The target is methylated-DNA--protein-cysteine methyltransferase from Syntrophorhabdus sp. PtaB.Bin047.

Target sequence: MDLIEFAIFESWFGTISVVKRQGRIVRLDLSENDMYQEHRAVLKRFPDGVESDQSFKAVRTLLHRYLKGQPVDFRDVEIDISDLPAFTRMVLEELRKIPYGETRSYLDIARSAGCPSGGRAVGQAVKRNPIPIIVPCHRVIRHNGSLGGFGLGEKIKKRLLSLEGVKKTWSV

Starting minibinder sequence: MLSEEEIDELAERFEREWAEKHPEEAEHFAILRQYYLDFYMEEMGMTPEEAEAAYEENRKKSYVILYLILKAEYEAKQ

Predicted starting complex, target first:
């Protein structure tokens, strides 16, 4: 059986839960749940999960700094996306390369992932990102300036981009 | 290789030592205990006895993990 650990903590963006499998991050959720609701949601997905605050000190520090508006590079944070389909993994690996404060279009990512006409397929892969913020799916927008899809909702996507100093007027 | 009995003893001893050094965490752990018990009984349909046993098993894992993390950190600094 794989060891599943998790931690839950509050932020001004909402309640964050982070889950590790065998020491690597497999999931991050950001929601308006309170601590009780989030603990329950984590256990429904991972019934054998063990709360382990000490295991998450480093990533929690990085997340708190990021959410306070400091540039943070999450590329050295160990993640495990091996359970995802191959194309989804390729897309998420390209997302990790997008620097703080920058954006790319879905078509930019499609080209980088070796599927230059695959913008719609990239959009599907981006929506399936289980580890938002650390894998910065919010940094992918449409080439016409509109936000595009985001698993945590358009409001949170706008807030994360604003936090990073991305100064755009969002088109419909 | 530690037996189940040795793991239990390690977990219990380390829990006591940790609680003595960190009395400020007592309320947090009491709240967590109730979160687990609610989940086991309400979502998994366990009896109170079954839920308590499941919680105790989870708690032991938690303290063994904590012990191993801290031991590794200490050894890396030597």
């Amino acid at each position: 059986m794989d060891l599943i650990e998790f931690a839950i903590f509050e932020s001004w963006f909402g309640t964050i839960s982070v889950v590790k499998r065998q020491g690597r991050i497999v999931r991050l959720d950001l929601s308006e749940n309170d601590m009780y609701q989030e603990h329950r949601a984590v256990l429904k997905r991972f019934p054998d999960g063990v709360e382990s605050d000490q295991s998450f000190k480093a990533v929690r520090t990085l997340l708190h700094r990021y959410l306070k508006g400091q540039p943070v590079d999450f590329r050295d944070v160990e993640i495990d996306i091996s359970d995802l389909p191959a194309f989804t993994r390729m897309v998420l690996e390209e997302l990790r390369k997008i620097p703080y404060g920058e954006t790319r279009s879905y078509l930019d990512i499609a080209r980088s992932a070796g599927c230059p006409s695959g913008g719609r397929a990239v959009g599907q892969a981006v929506k399936r990102n289980p580890i938002p913020i650390i894998v910065p799916c919010h940094r992918v927008i449409r080439h016409n300036g509109s936000l595009g899809g985001f698993g945590l909702g358009e409001k949170i996507k706008k807030r994360l981009l604003s936090l990073e100093g991305v100064k755009k007027t969002w088109s419909v | 290789m530690l037996s189940e009995e040795e793991i239990d003893e390690l977990a219990e001893r380390f829990e006591r030592e940790w609680a003595e050094k960190h009395p400020e965490e007592a309320e947090h752990f009491a709240i967590l205990r109730q979160y687990y018990l609610d989940f086991y009984m309400e979502e998994m349909g366990m009896t109170p006895e079954e839920a308590e046993a499941a919680y105790e098993e989870n708690r032991k894992k938690s303290y063994v993990i904590l012990y191993l993390i801290l031991k590794a950190e200490y050894e890396a600094k030597q």

All structures and outcomes here are computed predictions, and none has been measured in an experiment.

## Round 1: His22, Leu66 and Ile69

What happens when the starting binder receives p.His22Tyr in a loop, together with p.Leu66Gln and p.Ile69Lys in helix 3?

Prediction: The variant is predicted to bind far worse. Gln66 keeps the leucine's contact with target Gln54, reaches Ser52 and hydrogen-bonds to the backbone of Asp53 and Gln54. However, Lys69 touches only target Ser55, where isoleucine also covers Gln54, and binder Ile65 loses target Val50. Tyr22 merely grazes target Lys57. Lost packing may outweigh the new bonds, but this round cannot single out one mutation.

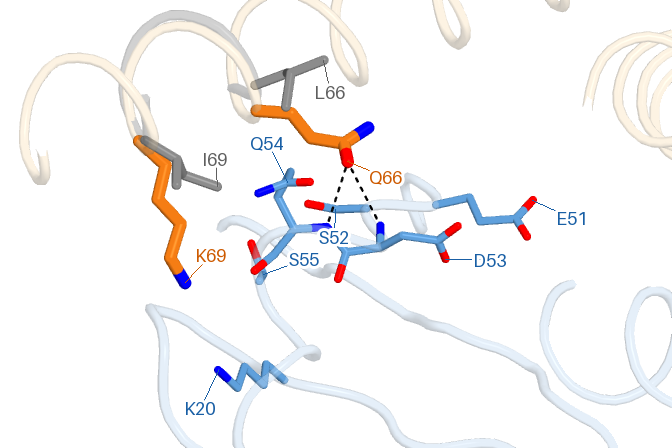
Binder p.Ile69Lys and p.Leu66Gln near target Lys20 and Glu51 to Ser55, with old side chains gray, new ones orange and target residues blue. The close-ups each come from a single predicted structure, whose polar contacts are dashed; only those that persist from model to model count as bonds in the text.

## Round 2: Tyr35

How does p.Tyr35Pro, in the binder's helix 2, affect binding?

Prediction: It is predicted to weaken binding greatly. Tyrosine lies against target Met35, Tyr36 and His39, and proline retains only the last two. Binder Phe39 gains target Pro47, but binder Glu42 and Glu43 stop packing against target Arg40. Proline cannot donate a backbone hydrogen bond, so it may distort this helix.

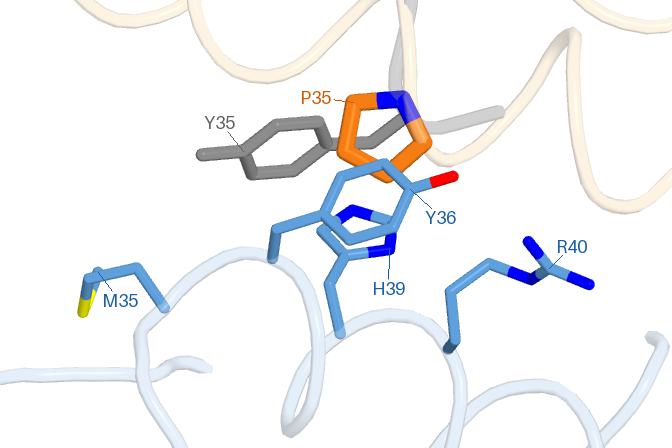
Binder p.Tyr35Pro beside target Met35, Tyr36, His39 and Arg40.

## Round 3: Tyr35 again

What about p.Tyr35Ala at the same position?

Prediction: Binding is predicted to stay about the same, and the starting binder remains the best design so far. Alanine touches target Tyr36, His39 and Arg40. Binder Ile31 picks up target Met35 and Tyr36, and binder Tyr36 meets target Phe6, perhaps offsetting packing lost by binder Glu42 and Glu43. The ring seems dispensable, which suggests that proline's cost comes from its effect on the backbone.

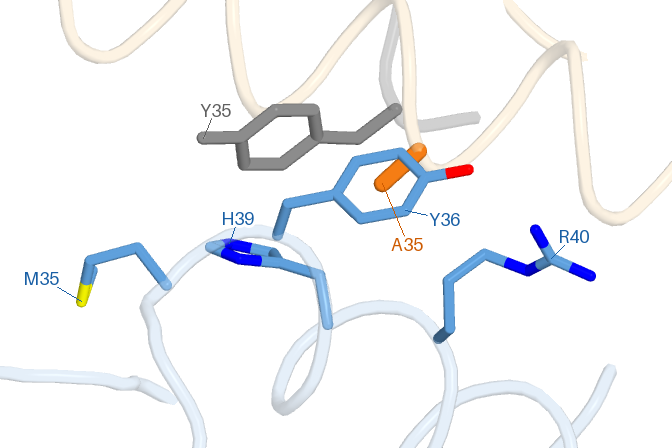
Binder p.Tyr35Ala with target Met35, Tyr36, His39 and Arg40.

## Round 4: Glu20

What does p.Glu20Pro do in helix 1 of the binder?

Prediction: The mutation is computed to be highly unfavorable. Glu20 has no lasting contact with the target, yet the variant cannot be placed reliably on it. Proline probably disturbs helix 1, and with it the fold that supports the binding surface.

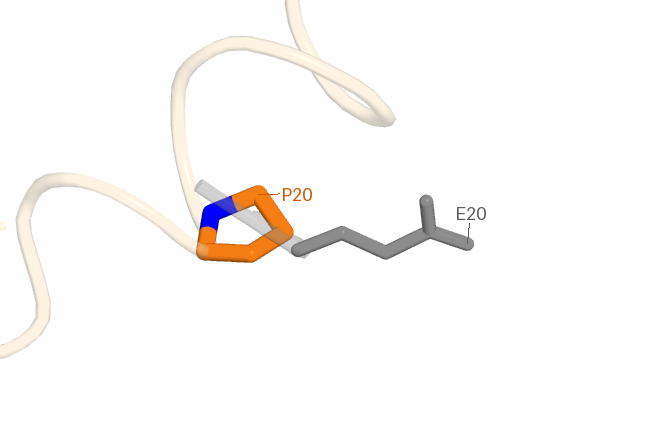
Binder p.Glu20Pro, with no target residue near enough to draw.

## Round 5: Asp38, Leu66 and Leu70

How does the binder fare with p.Asp38Asn in helix 2, plus p.Leu66Ile and p.Leu70Gln in helix 3?

Prediction: The combination is predicted to diminish binding sharply, leaving no dependable model of the complex. Beforehand, Asp38 hydrogen-bonds to target Tyr36, and both leucines rest against target Gln54. The mutations remove a charge, add branching next to the helical backbone and make a nonpolar contact polar. Any of these could contribute.

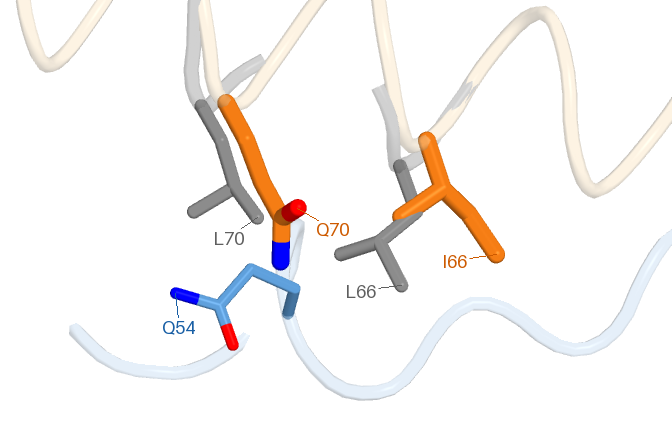
Binder p.Leu66Ile and p.Leu70Gln near target Gln54, with the variant overlaid on the earlier design's pose.

## Round 6: Tyr36

What follows from p.Tyr36Arg alone in the binder's helix 2?

Prediction: This variant is predicted to bind much worse than the starting design. The tyrosine sits against target His39 and Leu43 and hydrogen-bonds to the backbone of Glu51. With arginine, no trustworthy bound arrangement emerges. In this setting, a flexible, charged side chain apparently cannot stand in for the ring.

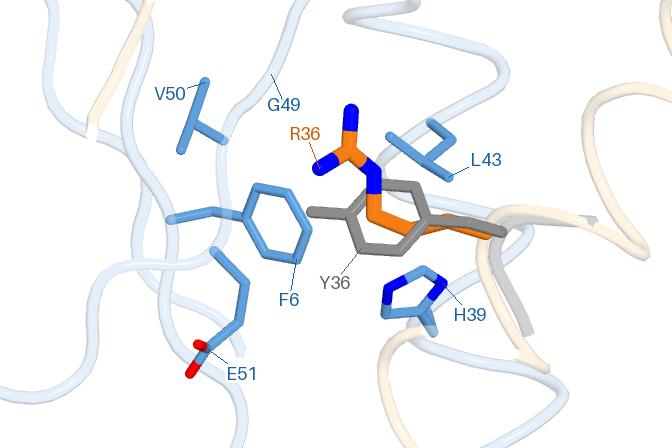
Binder p.Tyr36Arg, overlaid on the earlier pose, among target Phe6, His39, Leu43 and Gly49 to Glu51.

## Round 7: Gln34, Tyr36 and Leu66

What if p.Gln34Lys and p.Tyr36Arg in helix 2 are combined with p.Leu66Gln in helix 3?

Prediction: Together they are predicted to strengthen binding, and all three carry forward in the best design so far. Arg36 gives up the tyrosine's contact with target His39 and its bond to the Glu51 backbone. It keeps target Leu43, hydrogen-bonds to the Gly49 backbone and forms a salt bridge with Glu51.

Gln66 adds contact with target Ser52 and hydrogen bonds to the backbone of Asp53 and Gln54, which leucine's side chain cannot make. Lys34, like the glutamine before it, has no stable target contact. Binder Glu73 gains a salt bridge to target Lys57, while binder Ile65 loses target Val50. Since arginine alone is computed to be unfavorable, its effect appears to depend on the accompanying mutations.

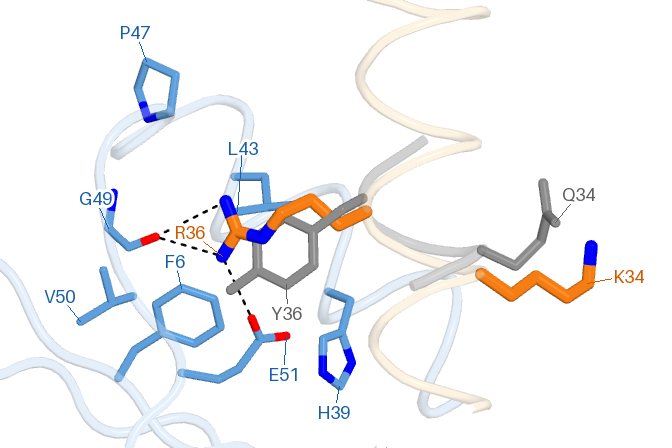
Binder p.Tyr36Arg and p.Gln34Lys, with target residues including His39, Leu43, Gly49 and Glu51.

## Round 8: Trp18, Arg36 and Gln66

What is the effect of p.Trp18Tyr in helix 1 alongside the reversions p.Arg36Tyr and p.Gln66Leu?

Prediction: The result is predicted to bind worse than the best design so far. Trp18 touches target Gln54, but the smaller tyrosine holds no steady contact. Binder positions 36, 65 and 66 recover their original contacts, at the expense of the polar bonds gained in round 7. Binder Ser62 also loses its bond to the target Glu51 backbone, and binder Leu70 leaves target Gln54. Each mutation's share is unclear.

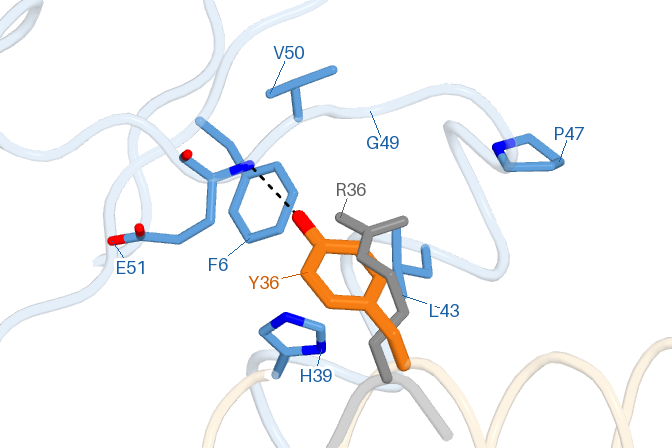
Binder p.Arg36Tyr near target residues including His39, Leu43, Gly49 and Glu51.

## Round 9: His22

Taken by itself, what does the binder loop mutation p.His22Tyr do?

Prediction: It is computed to be unfavorable, so histidine stays. Neither side chain keeps in contact with the target. Binder Gln66 gains a hydrogen bond to the backbone of target Glu51, while binder Arg36 loses its salt bridge to that residue. That loss may matter, though the contacts do not show how the loop causes it.

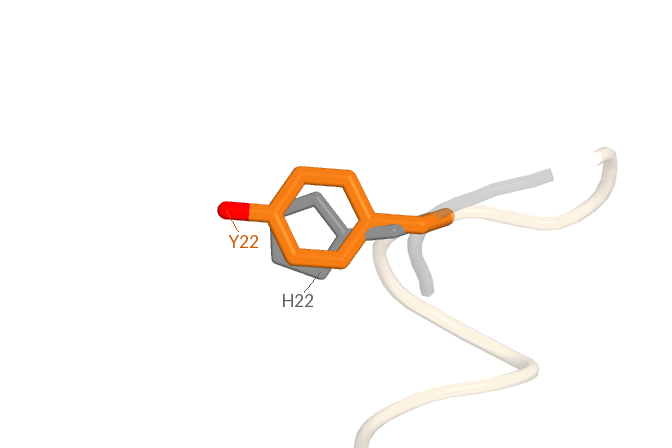
Binder p.His22Tyr, with no target residue within drawing range.

## Round 10: Glu42, Gln66 and Leu70

How do p.Glu42Leu in helix 2 and p.Gln66Lys and p.Leu70Gln in helix 3 act together?

Prediction: They are predicted to weaken binding severely, and the binder's placement becomes uncertain. Leucine cannot reproduce the salt bridge from Glu42 to target Arg40. Lysine lacks the amide with which Gln66 can bond to the target backbone, and Gln70 replaces a nonpolar contact with target Gln54. All three are plausible causes.

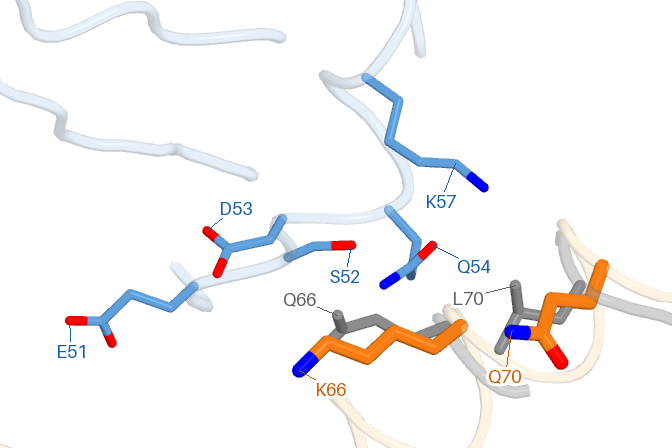
Binder p.Gln66Lys and p.Leu70Gln, overlaid on the earlier pose, by target Glu51 to Gln54 and Lys57.

## Round 11: Glu43

What comes of p.Glu43Pro in the binder's helix 2?

Prediction: Far worse binding is predicted, with no reliable docked structure. Glu43 lies against target Arg40 and Lys44 and pairs its charge with Arg40. Proline removes that charge and may also deform the helix.

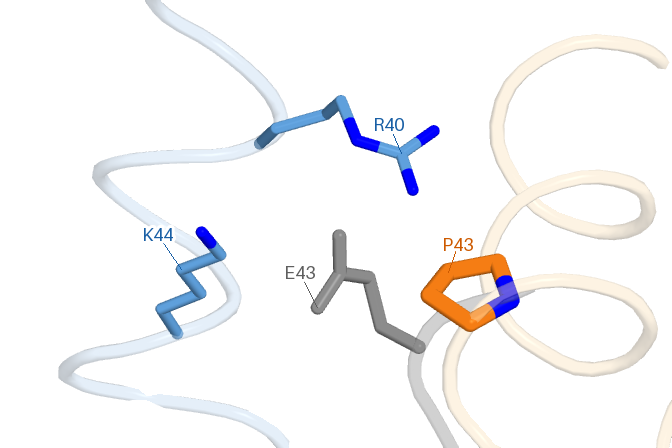
Binder p.Glu43Pro, overlaid on the earlier pose, facing target Arg40 and Lys44.

## Round 12: Gln66

What if p.Gln66Leu is made in helix 3 while binder Lys34 and Arg36 remain?

Prediction: This reversion is predicted to diminish binding greatly. Leucine still touches target Gln54, but the Ser52 contact and the bonds to the Asp53 and Gln54 backbone disappear. Binder Ile65 regains target Val50, while binder Glu73 loses its salt bridge to target Lys57. This isolates Gln66 as important to the best design so far, probably because its amide satisfies backbone groups in the target's loop.

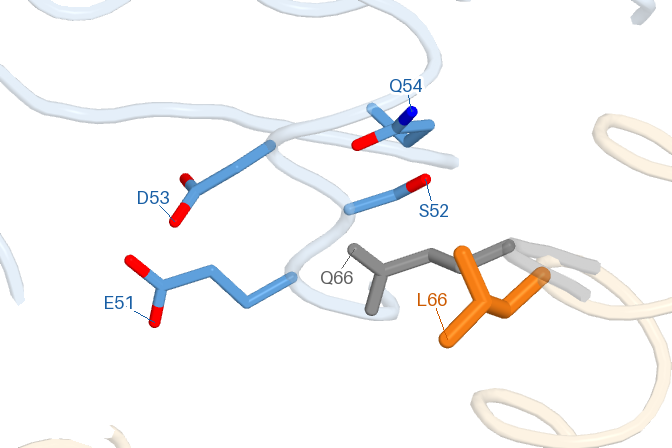
Binder p.Gln66Leu against target Glu51, Ser52, Asp53 and Gln54.

## Round 13: Leu32

How does the binder respond to p.Leu32Asp in helix 2?

Prediction: The change is computed to be strongly unfavorable, and no convincing complex results. Leu32 only brushes target His39 and Glu51, so lost packing seems an incomplete explanation. Aspartate may repel target Glu51, and it also supports a helix less well than leucine.

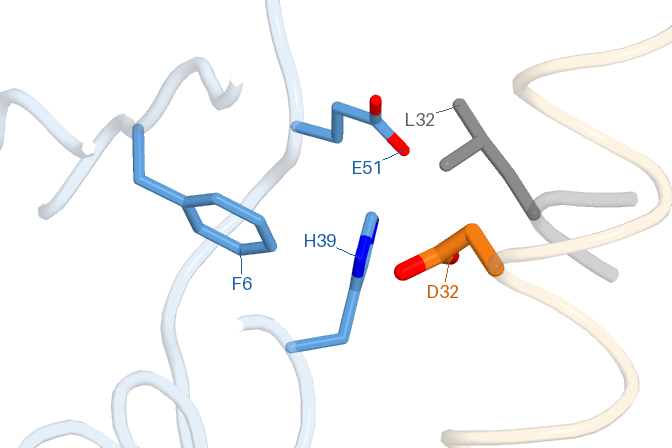
Binder p.Leu32Asp near target Phe6, His39 and Glu51.

## Round 14: Ile69

What does p.Ile69Arg bring to the binder's helix 3?

Prediction: The variant is predicted to bind far worse. Arginine forms a salt bridge with target Glu5 but abandons the isoleucine's contacts with Gln54 and Ser55. Binder Gln66 also stops packing against target Ser52 and Gln54, and binder Leu70 loses target Gln54. One new charge pair apparently cannot replace a close fit along this stretch. Lys69 in round 1 likewise misses target Gln54.

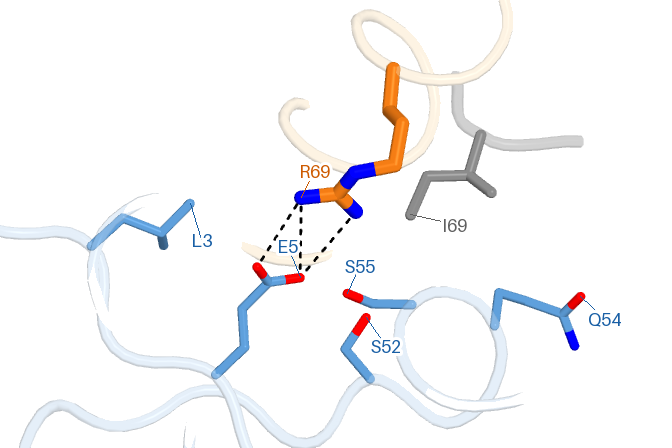
Binder p.Ile69Arg with target Leu3, Glu5, Ser52, Gln54 and Ser55.

## Round 15: Leu32, Arg36 and Glu43

What happens with p.Leu32Ala, p.Arg36His and p.Glu43Arg, all in helix 2?

Prediction: The set is predicted to weaken binding drastically, leaving the bound position unresolved. Alanine shrinks a light contact, and histidine is unlikely to preserve the salt bridge to target Glu51. Arg43 puts a positive charge where glutamate faces target Arg40 and Lys44. Repulsion is plausible, but the three effects cannot be separated.

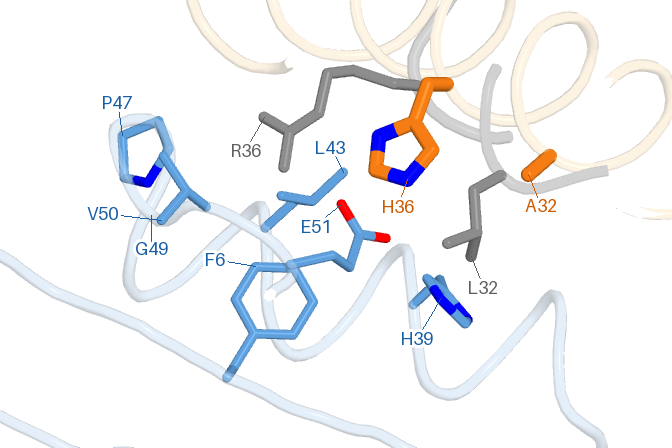
Binder p.Arg36His and p.Leu32Ala, overlaid on the earlier pose, with target residues including His39, Leu43 and Glu51.

## Round 16: Ala26

What does p.Ala26Pro do in a loop of the binder?

Prediction: It is predicted to boost binding and is kept. Neither alanine nor proline has a persistent target contact, but binder Gln66 gains a hydrogen bond to the backbone of target Glu51. That bond also appears in round 9, so it is no guarantee of improvement. Proline may stiffen the loop and help position the helices, although the contacts do not establish this.

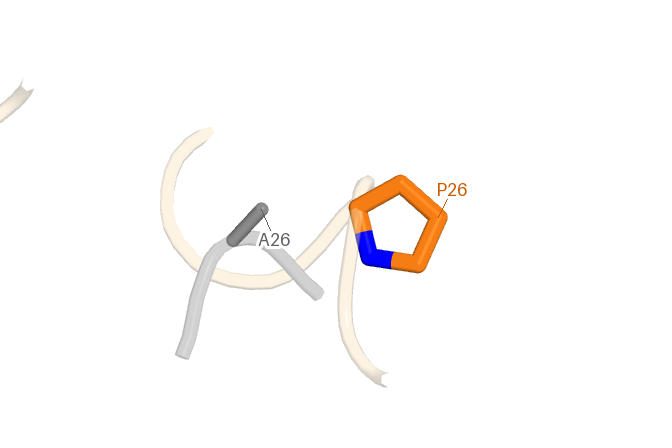
Binder p.Ala26Pro, with the old binder overlaid on the new pose and no target residue close enough to draw.

## The resulting design

The overall best design carries p.Ala26Pro, p.Gln34Lys, p.Tyr36Arg and p.Leu66Gln. It is predicted to bind far better than the start, with a confidently modelled interface.

Final sequence: MLSEEEIDELAERFEREWAEKHPEEPEHFAILRKYRLDFYMEEMGMTPEEAEAAYEENRKKSYVIQYLILKAEYEAKQ

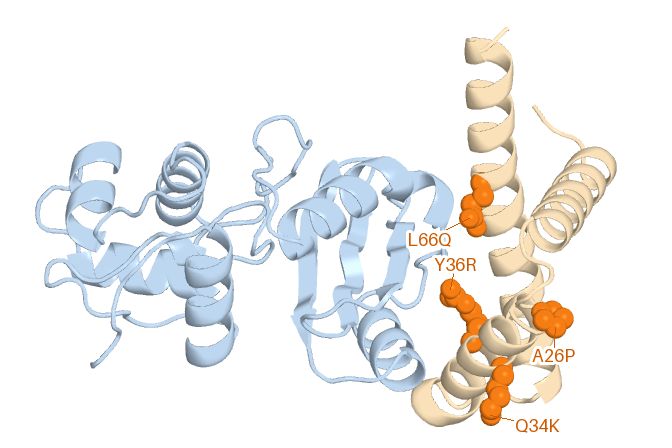
The final complex, with the target pale blue, the binder pale orange and side chains that differ from the start as orange spheres.

What does this target want from a binder?

The predictions favor polar bonds and close packing along target Gly49 to Ser55. On the binder, that means glutamine at 66 to engage the backbone, supported by Asn58 and Ser62, with nonpolar Ile69 and Leu70 against target Gln54. Binder Arg36 links target Gly49 and Glu51, but appears in favorable designs only alongside Gln66.

The favored design also sets acidic binder Glu42 and Glu43 opposite target Arg40 and Lys44, and binder Glu73 opposite target Lys57. Binder Leu32 and Phe39 supply nonpolar packing against a target helix, binder Asp38 hydrogen-bonds to target Tyr36, and binder position 35 accepts tyrosine or alanine.

The predictions argue against aspartate at binder position 32, arginine at 69, tyrosine at 22 and a return to leucine at 66. They favor proline at loop position 26, but disfavor it at helical positions 20, 35 and 43.